# Substitutions in a minibinder against a Pcc1-like KEOPS subunit

The target, a Pcc1-like subunit of the KEOPS complex from Haloferacales: MAVHPCHRATDVALRLAVPRDAAGDLHAGIRATIAGRDGVDVETVDVVALRPRLNDLTVTVDASIRLAPGVEVDDLSETVGIHEARPR

The starting 84-residue minibinder: NNSEKEFLERIIDKAIKKTPNPDAKLFMKLGKEDALENDESRLFMLNFLVEIGEKEGILSKEEIEKLKKLAEIQIKKVLEKMKQ

Predicted complex (target, then binder):
């Protein structure tokens, strides 16, 4: 709701699986996937690459996010739909 | 075959130019090469082009019908590969 001043800004590279129907609504689908975990706010998303697959859409993004205290970038790969997460 | 690939490439380029939806434009730009070379990606793109071609009115009826025929062929090709 409000901006969280104790959250830290972090730039990340992510590889995601988003639903097929996000092809016409990429940014909304991507933001929903990244923010599926508590403690993560998405500031910006830059879609770098994508691969349409039979059952989903694999997307590579560069994102600027804010992380709550105790949330690490490595923890993001435990989120449903996030296959890889690394600092940039 | 090359004539179907050339048709698909031309239709993707046309749809990129004509679509008013910036996320659809981005999807097609980034997915174009895979759609030309990979069977699953091609099927995805064919179905997507039929959908937006009809919904947005950006492709001719003849183009949409040809896309539908290509999608039917592509479904069989994808299913055949899954039997291995």
């Amino acid at each position: 709701m409000a901006v969280h001043p104790c959250h830290r800004a972090t730039d990340v590279a992510l590889r995601l699986a988003v639903p097929r129907d996000a092809a016409g609504d990429l940014h909304a689908g991507i933001r929903a996937t990244i923010a599926g975990r508590d403690g993560v706010d998405v500031e910006t998303v830059d879609v770098v690459a994508l691969r349409p697959r039979l059952n989903d859409l694999t997307v590579t993004v560069d994102a600027s996010i804010r992380l709550a205290p105790g949330v690490e970038v490595d923890d993001l790969s435990e989120t449903v739909g996030i296959h890889e997460a690394r600092p940039r | 075959n090359n004539s179907e690939k050339e048709f698909l490439e031309r239709i993707i380029d046309k749809a990129i130019k004509k679509t008013p939806n910036p996320d659809a434009k981005l999807f097609m730009k980034l997915g174009k090469e895979d759609a030309l070379e990979n069977d699953e990606s091609r099927l995805f793109m064919l179905n997507f082009l039929v959908e937006i071609g009809e919904k947005e009115g950006i492709l001719s009826k003849e183009e949409i019908e040809k896309l539908k025929k290509l999608a039917e062929i592509q479904i069989k090709k994808v299913l055949e590969k899954m039997k291995q």

The site spans a helix and loop on the target (Arg20 to His27) and the strands and loop from Val47 to Leu57. The binder meets it mainly with helices 2 and 3, while helix 4 reaches the target's Leu54. All structures and binding effects here come from a prediction model, not from measurement. Each mutant is compared with the parent, the best design so far.

## L26M and F48Y

The predicted consequence for complex formation is a large loss. In the parent, binder Leu26 rests on the target's Leu26 and Val47, and binder Phe48 covers target Ala23 and Gly24. The mutant has no reliable placement, perhaps because a flexible methionine or an added hydroxyl fits these surfaces poorly.

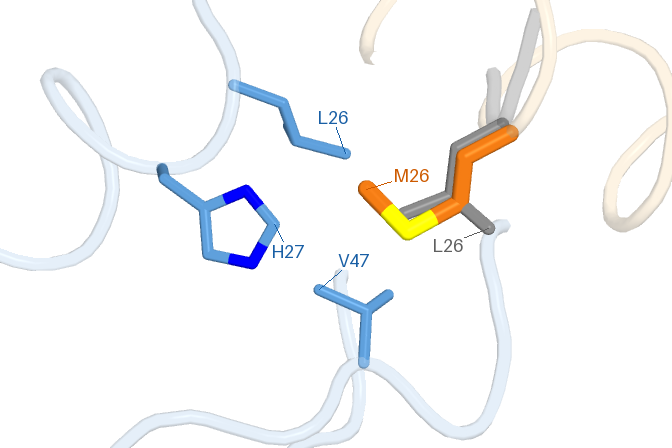
L26M near target Leu26, His27 and Val47, with the old side chain gray, the new one orange and target residues blue. Dashes in these pictures mark polar contacts in a single prediction; some don't hold up in repeat predictions, and the text doesn't count them.

## N21Y, A24W and L30D

Per the model, binding drops sharply. The binder docks differently, losing Asn21's hydrogen bond to the target's Gly24 backbone and Leu30's packing on target Val47, Ala49 and Leu50. None of the new residues makes a lasting contact. Aspartate probably suits that nonpolar strand badly, and tryptophan may crowd position 24.

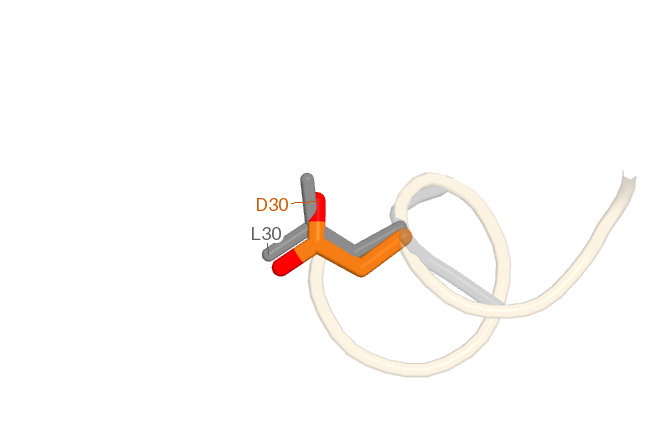
L30D, with the old binder laid onto the new pose and no target residue close enough to draw.

## F27P, G31M, F44R and M82L

The modelled interface is plausibly far less stable, and no clear pose emerges. Binder Phe27 and Phe44 normally share the target's Ala23 and Pro52. Both rings disappear here, with proline likely to disrupt helix 2 and arginine bringing positive charge near target Arg20.

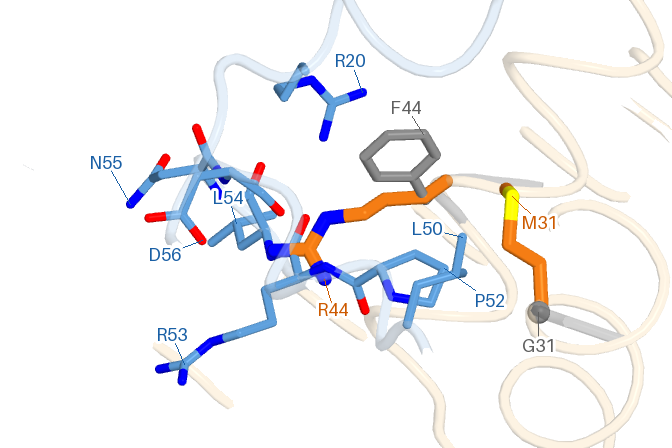
F44R and G31M laid onto the parent's pose, near target Arg20, Leu50 and Pro52 to Asp56.

## S41A and I75L

Complex formation shows a predicted gain. Binder Ala41 gives up serine's hydrogen bond to the target's Pro52 backbone but still packs against that residue. Position 75 has no steady target contact either way. Both new residues favor helices, which may help, though the contacts alone don't explain the gain. This mutant becomes the parent.

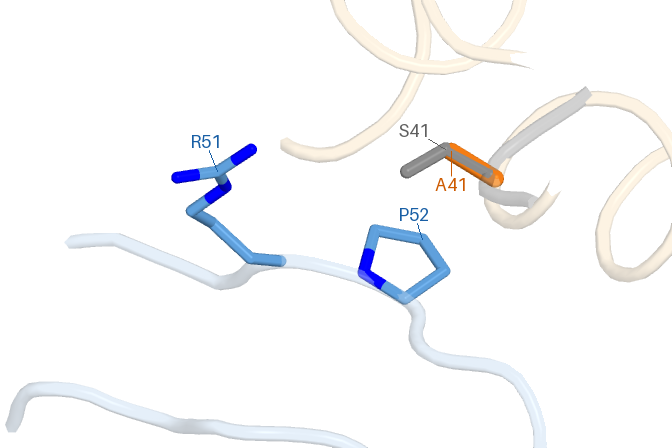
S41A beside target Arg51 and Pro52.

## E4L, L26I and L30E

Computed binding falls steeply, and the docking becomes uncertain. Binder position 4 lies off the interface, but both leucines touch target Val47 in the parent. Isoleucine branches closer to the backbone and glutamate adds charge, so either could spoil that hydrophobic patch.

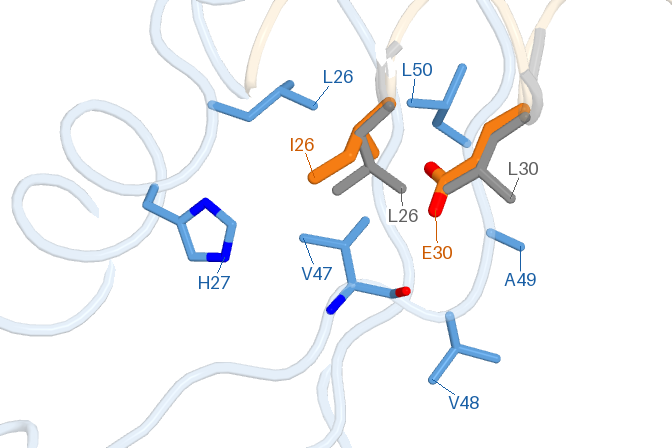
L30E and L26I laid onto the parent's pose, near target Leu26, His27 and Val47 to Leu50.

## D23S, L30E and F44L

The interface is predicted to be much less stable, with no dependable pose. Binder Asp23 normally hydrogen-bonds to the backbone of target Leu26 and His27, and to the His27 side chain. Serine may be too short to substitute, while the other changes disturb nonpolar packing.

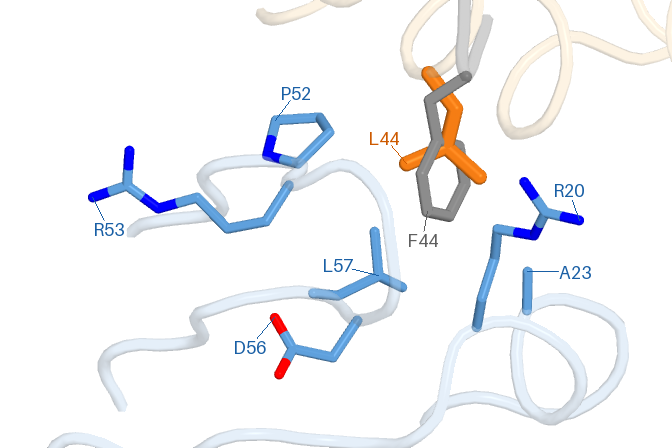
F44L near target Arg20, Ala23, Pro52 and Leu57.

## L26M, F27Y, E40R and F48H

The expected effect on complex formation is a heavy loss, and the model cannot settle on a placement. In the parent, binder Phe27 sits among target Ala23, Leu50, Pro52 and Leu57, where a hydroxyl may be unwelcome. Arginine also replaces the binder's Glu40, which hydrogen-bonds to the target's Leu54 backbone.

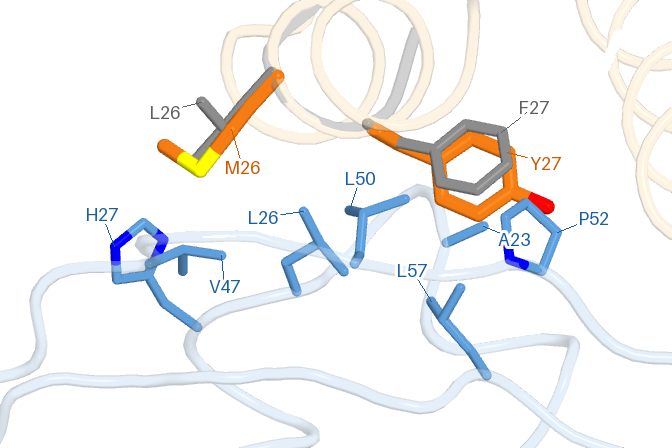
F27Y and L26M laid onto the parent's pose, near target Ala23, Leu26, Val47, Leu50, Pro52 and Leu57.

## D23Q and F44P

In the model, binding declines sharply, leaving no trustworthy pose. Glutamine removes the charge from the binder's hydrogen-bonding Asp23. Proline removes the ring lying on target Arg20, Ala23 and Pro52, and probably distorts helix 3. Either could be responsible.

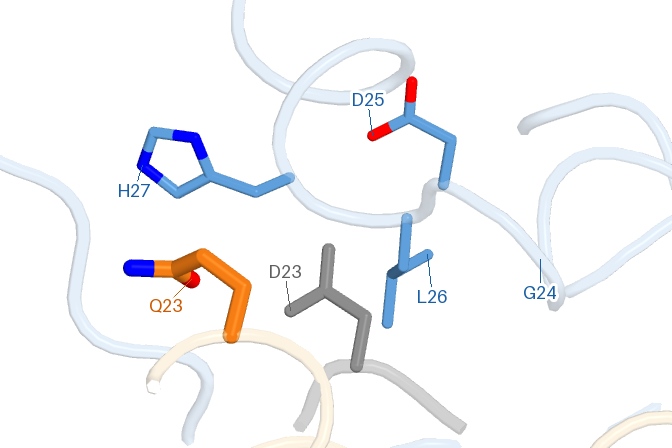
D23Q beside target Gly24, Asp25, Leu26 and His27.

## A24S, F27Y, L30F and F44Q

The computed interface looks far less stable, and its geometry is unresolved. Binder positions 24, 27 and 44, all near target Ala23, become more polar, while position 30 grows bulkier against the target's strand. Burying unpaired polar groups is a plausible cost.

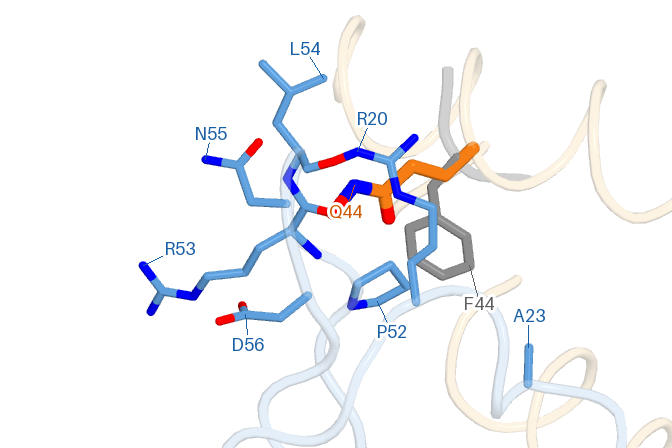
F44Q near target Arg20, Ala23 and Pro52 to Asp56.

## D34S, F44Y and F48P

The prediction is a large loss in complex formation, without a convincing pose. Serine cannot reproduce binder Asp34's salt bridge to target Arg51. Both phenylalanines that helix 3 lays on target Ala23 also change, so the bridge's own value stays unclear.

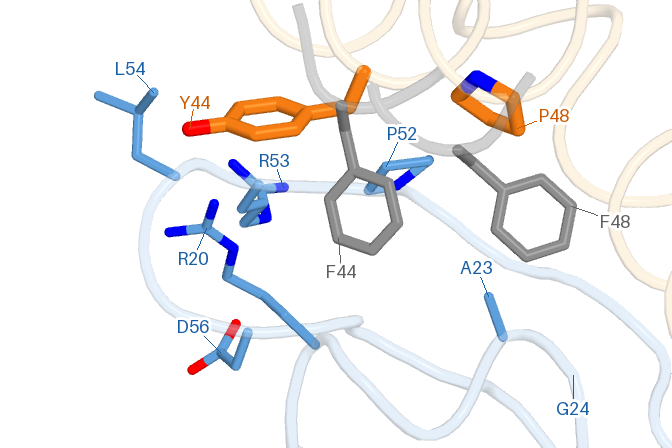
F44Y and F48P near target Arg20, Ala23, Gly24 and Pro52.

## L26A and F48L

Modelled binding moves far downward, and the binder finds no definite position. Both residues stay nonpolar but shrink, presumably leaving gaps over the target's Leu26 and Val47 and over its Ala23 and Gly24. Size and shape seem to matter alongside hydrophobicity.

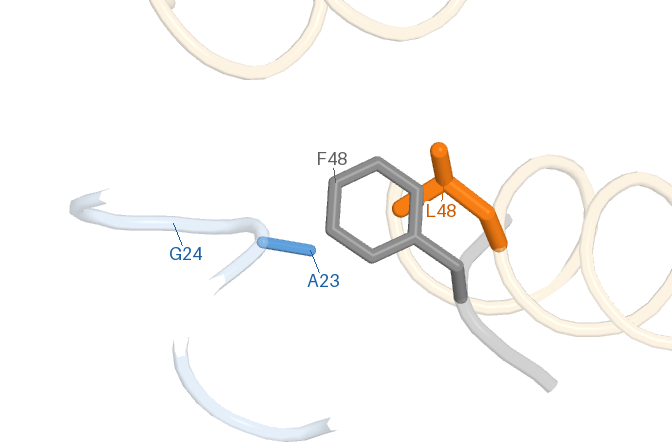
F48L beside target Ala23 and Gly24.

## N38E, L43Y and E51K

The predicted interface is plausibly more stable. Binder Tyr43 packs against target Leu54, which leucine only grazed, while binder positions 38 and 51 still make no steady contact. Elsewhere, the binder's Asp23, Glu40 and Val78 gain packing on target His27, Arg53 and Leu54, respectively. The larger ring is an appealing explanation, though it is not tested alone. All three substitutions carry forward.

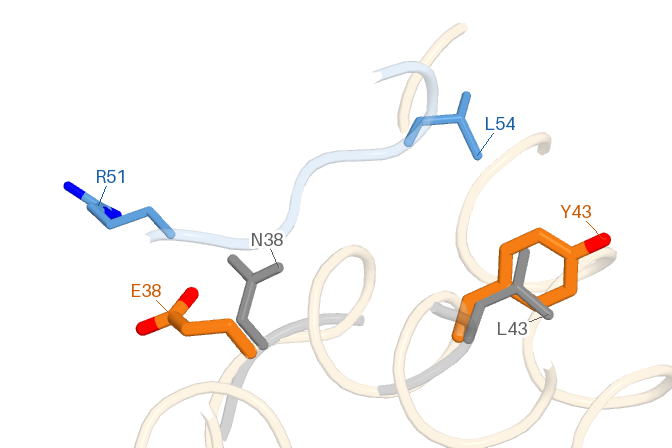
L43Y and N38E near target Arg51 and Leu54.

## E4D, I11M, D23E and V50A

The model predicts a gain in complex formation. Only binder position 23 touches the target. Glutamate keeps aspartate's hydrogen bonds to target Leu26 and His27 and trades packing on Leu26 for Gly24, while staying near the like-charged Asp25. Its extra reach may help, but the other substitutions could act through the fold. This is the new parent.

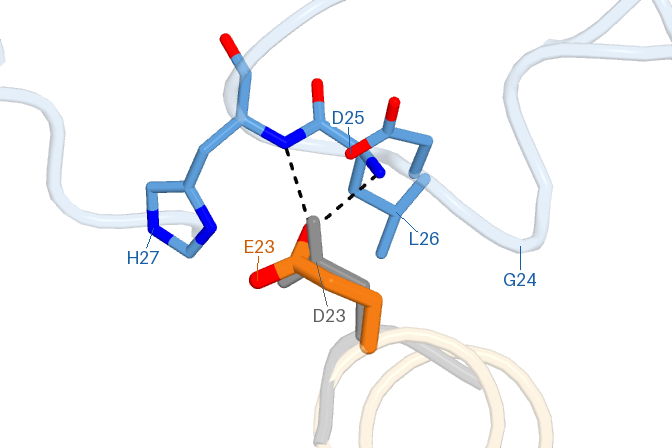
D23E beside target Gly24, Asp25, Leu26 and His27.

## N21I and G31N

Predicted binding drops steeply, and the pose shifts. Isoleucine's side chain cannot replace binder Asn21's hydrogen bond to target Gly24, and asparagine may not fit where binder Gly31 skims target Leu50 and Pro52. The binder's Glu23 loses its hydrogen bonds to the target backbone. New contacts, including a salt bridge from binder Lys29 to target Asp46, do not compensate.

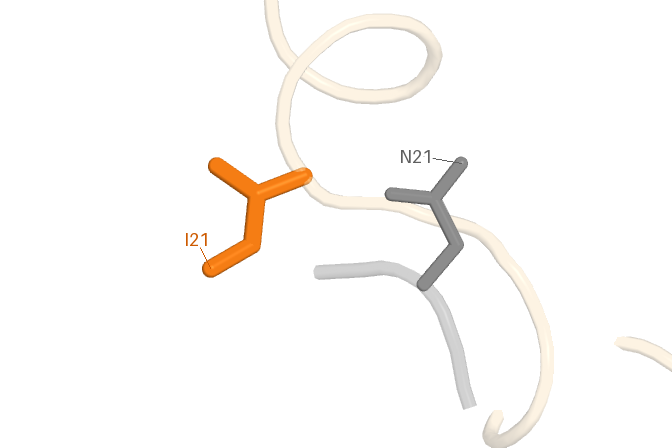
N21I, with the old binder laid onto the new pose and no target residue within drawing range.

## L26I, F27Y, L30W and A41Y

The interface is expected to be much less stable, and no firm pose appears. Three packing residues grow, including binder Ala41, which already touches target Pro52. Overcrowding is a reasonable guess.

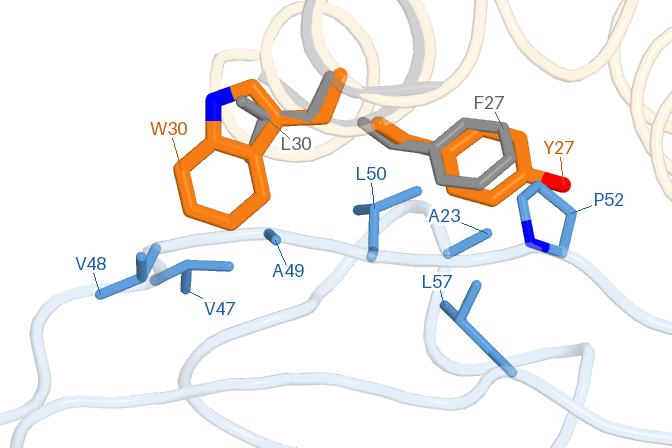
F27Y and L30W laid onto the parent's pose, near target Ala23, Val47 to Leu50, Pro52 and Leu57.

## E23D and L30N

The computed result for complex formation is a large loss. Binder Asp23 retains the hydrogen bonds to target Leu26 and His27, whereas binder Asn30 keeps contact with target Leu50 but loses Val47. Since aspartate served in earlier parents, the loss of leucine is the likelier cause.

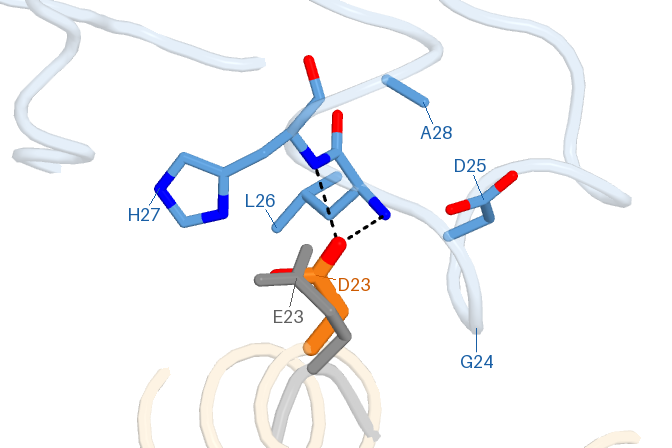
E23D beside target Gly24 to Ala28.

## E23K, A24L, L30F and F48L

According to the model, binding falls sharply and the placement becomes unreliable. Lysine cannot accept the hydrogen bonds that binder Glu23 takes from the target backbone. The other substitutions reshape nonpolar surfaces facing target Ala23, Gly24, Val47 and Leu50.

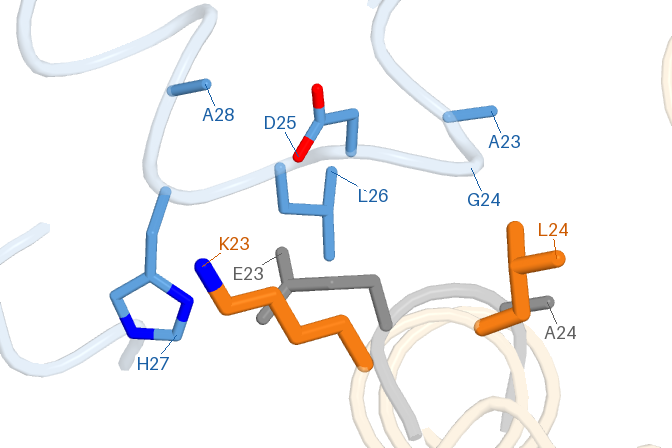
E23K and A24L laid onto the parent's pose, near target Ala23 to Ala28.

## E23K and A41V

The modelled interface is plausibly far less stable, with no secure pose. Any attraction between binder Lys23 and target Asp25 apparently fails to rescue it. Valine may also crowd target Pro52, so the charge reversal is not the only suspect.

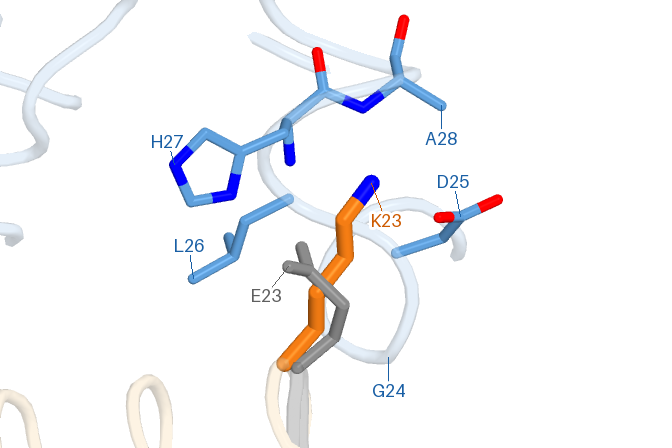
E23K laid onto the parent's pose, near target Gly24 to Ala28.

## E23V, E40D, L75D and L79I

Complex formation suffers a large predicted loss, and the docking is indeterminate. Valine removes the binder's hydrogen-bonding carboxylate at position 23. Binder Asp40 may fall short of the target's Leu54 backbone, while Asp75 puts charge near that leucine's side chain.

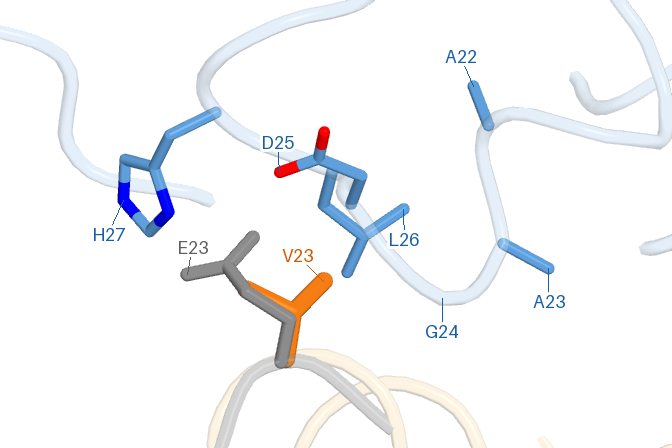
E23V laid onto the parent's pose, near target Ala22 to His27.

## What this target wants

The best design carries E4D, I11M, D23E, N38E, S41A, L43Y, V50A, E51K and I75L, and is predicted to bind far better than the start: NNSDKEFLERMIDKAIKKTPNPEAKLFMKLGKEDALEEDEARYFMLNFLAKIGEKEGILSKEEIEKLKKLAEIQLKKVLEKMKQ

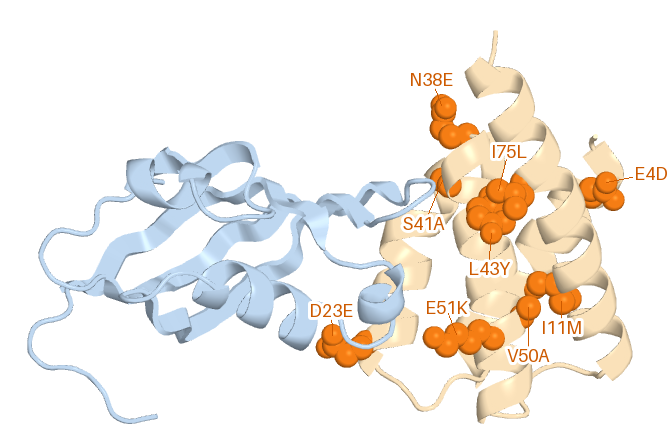
The final complex, with the target pale blue, the binder pale orange and side chains that differ from the start as orange spheres.

The predictions favor a closely fitted hydrophobic face: binder Phe27, Phe44 and Phe48 around target Ala23, with the first two reaching Pro52, and binder Leu26 and Leu30 against target Val47. They also favor a small binder residue at 41, and Tyr43 joining Val78 and Met82 around target Leu54.

Around that face, the favored design has an acidic residue at binder position 23 for the backbone of target Leu26 and His27, despite nearby Asp25. It also keeps binder Asn21 for target Gly24, Asp34 for Arg51 and Glu40 for the Leu54 backbone.

The predictions argue against prolines in the contact helices, polar groups or size changes at those leucines and phenylalanines, and losing the acid at 23. Because every mutant combines substitutions, these preferences are inferred from patterns, and no single residue's contribution is established.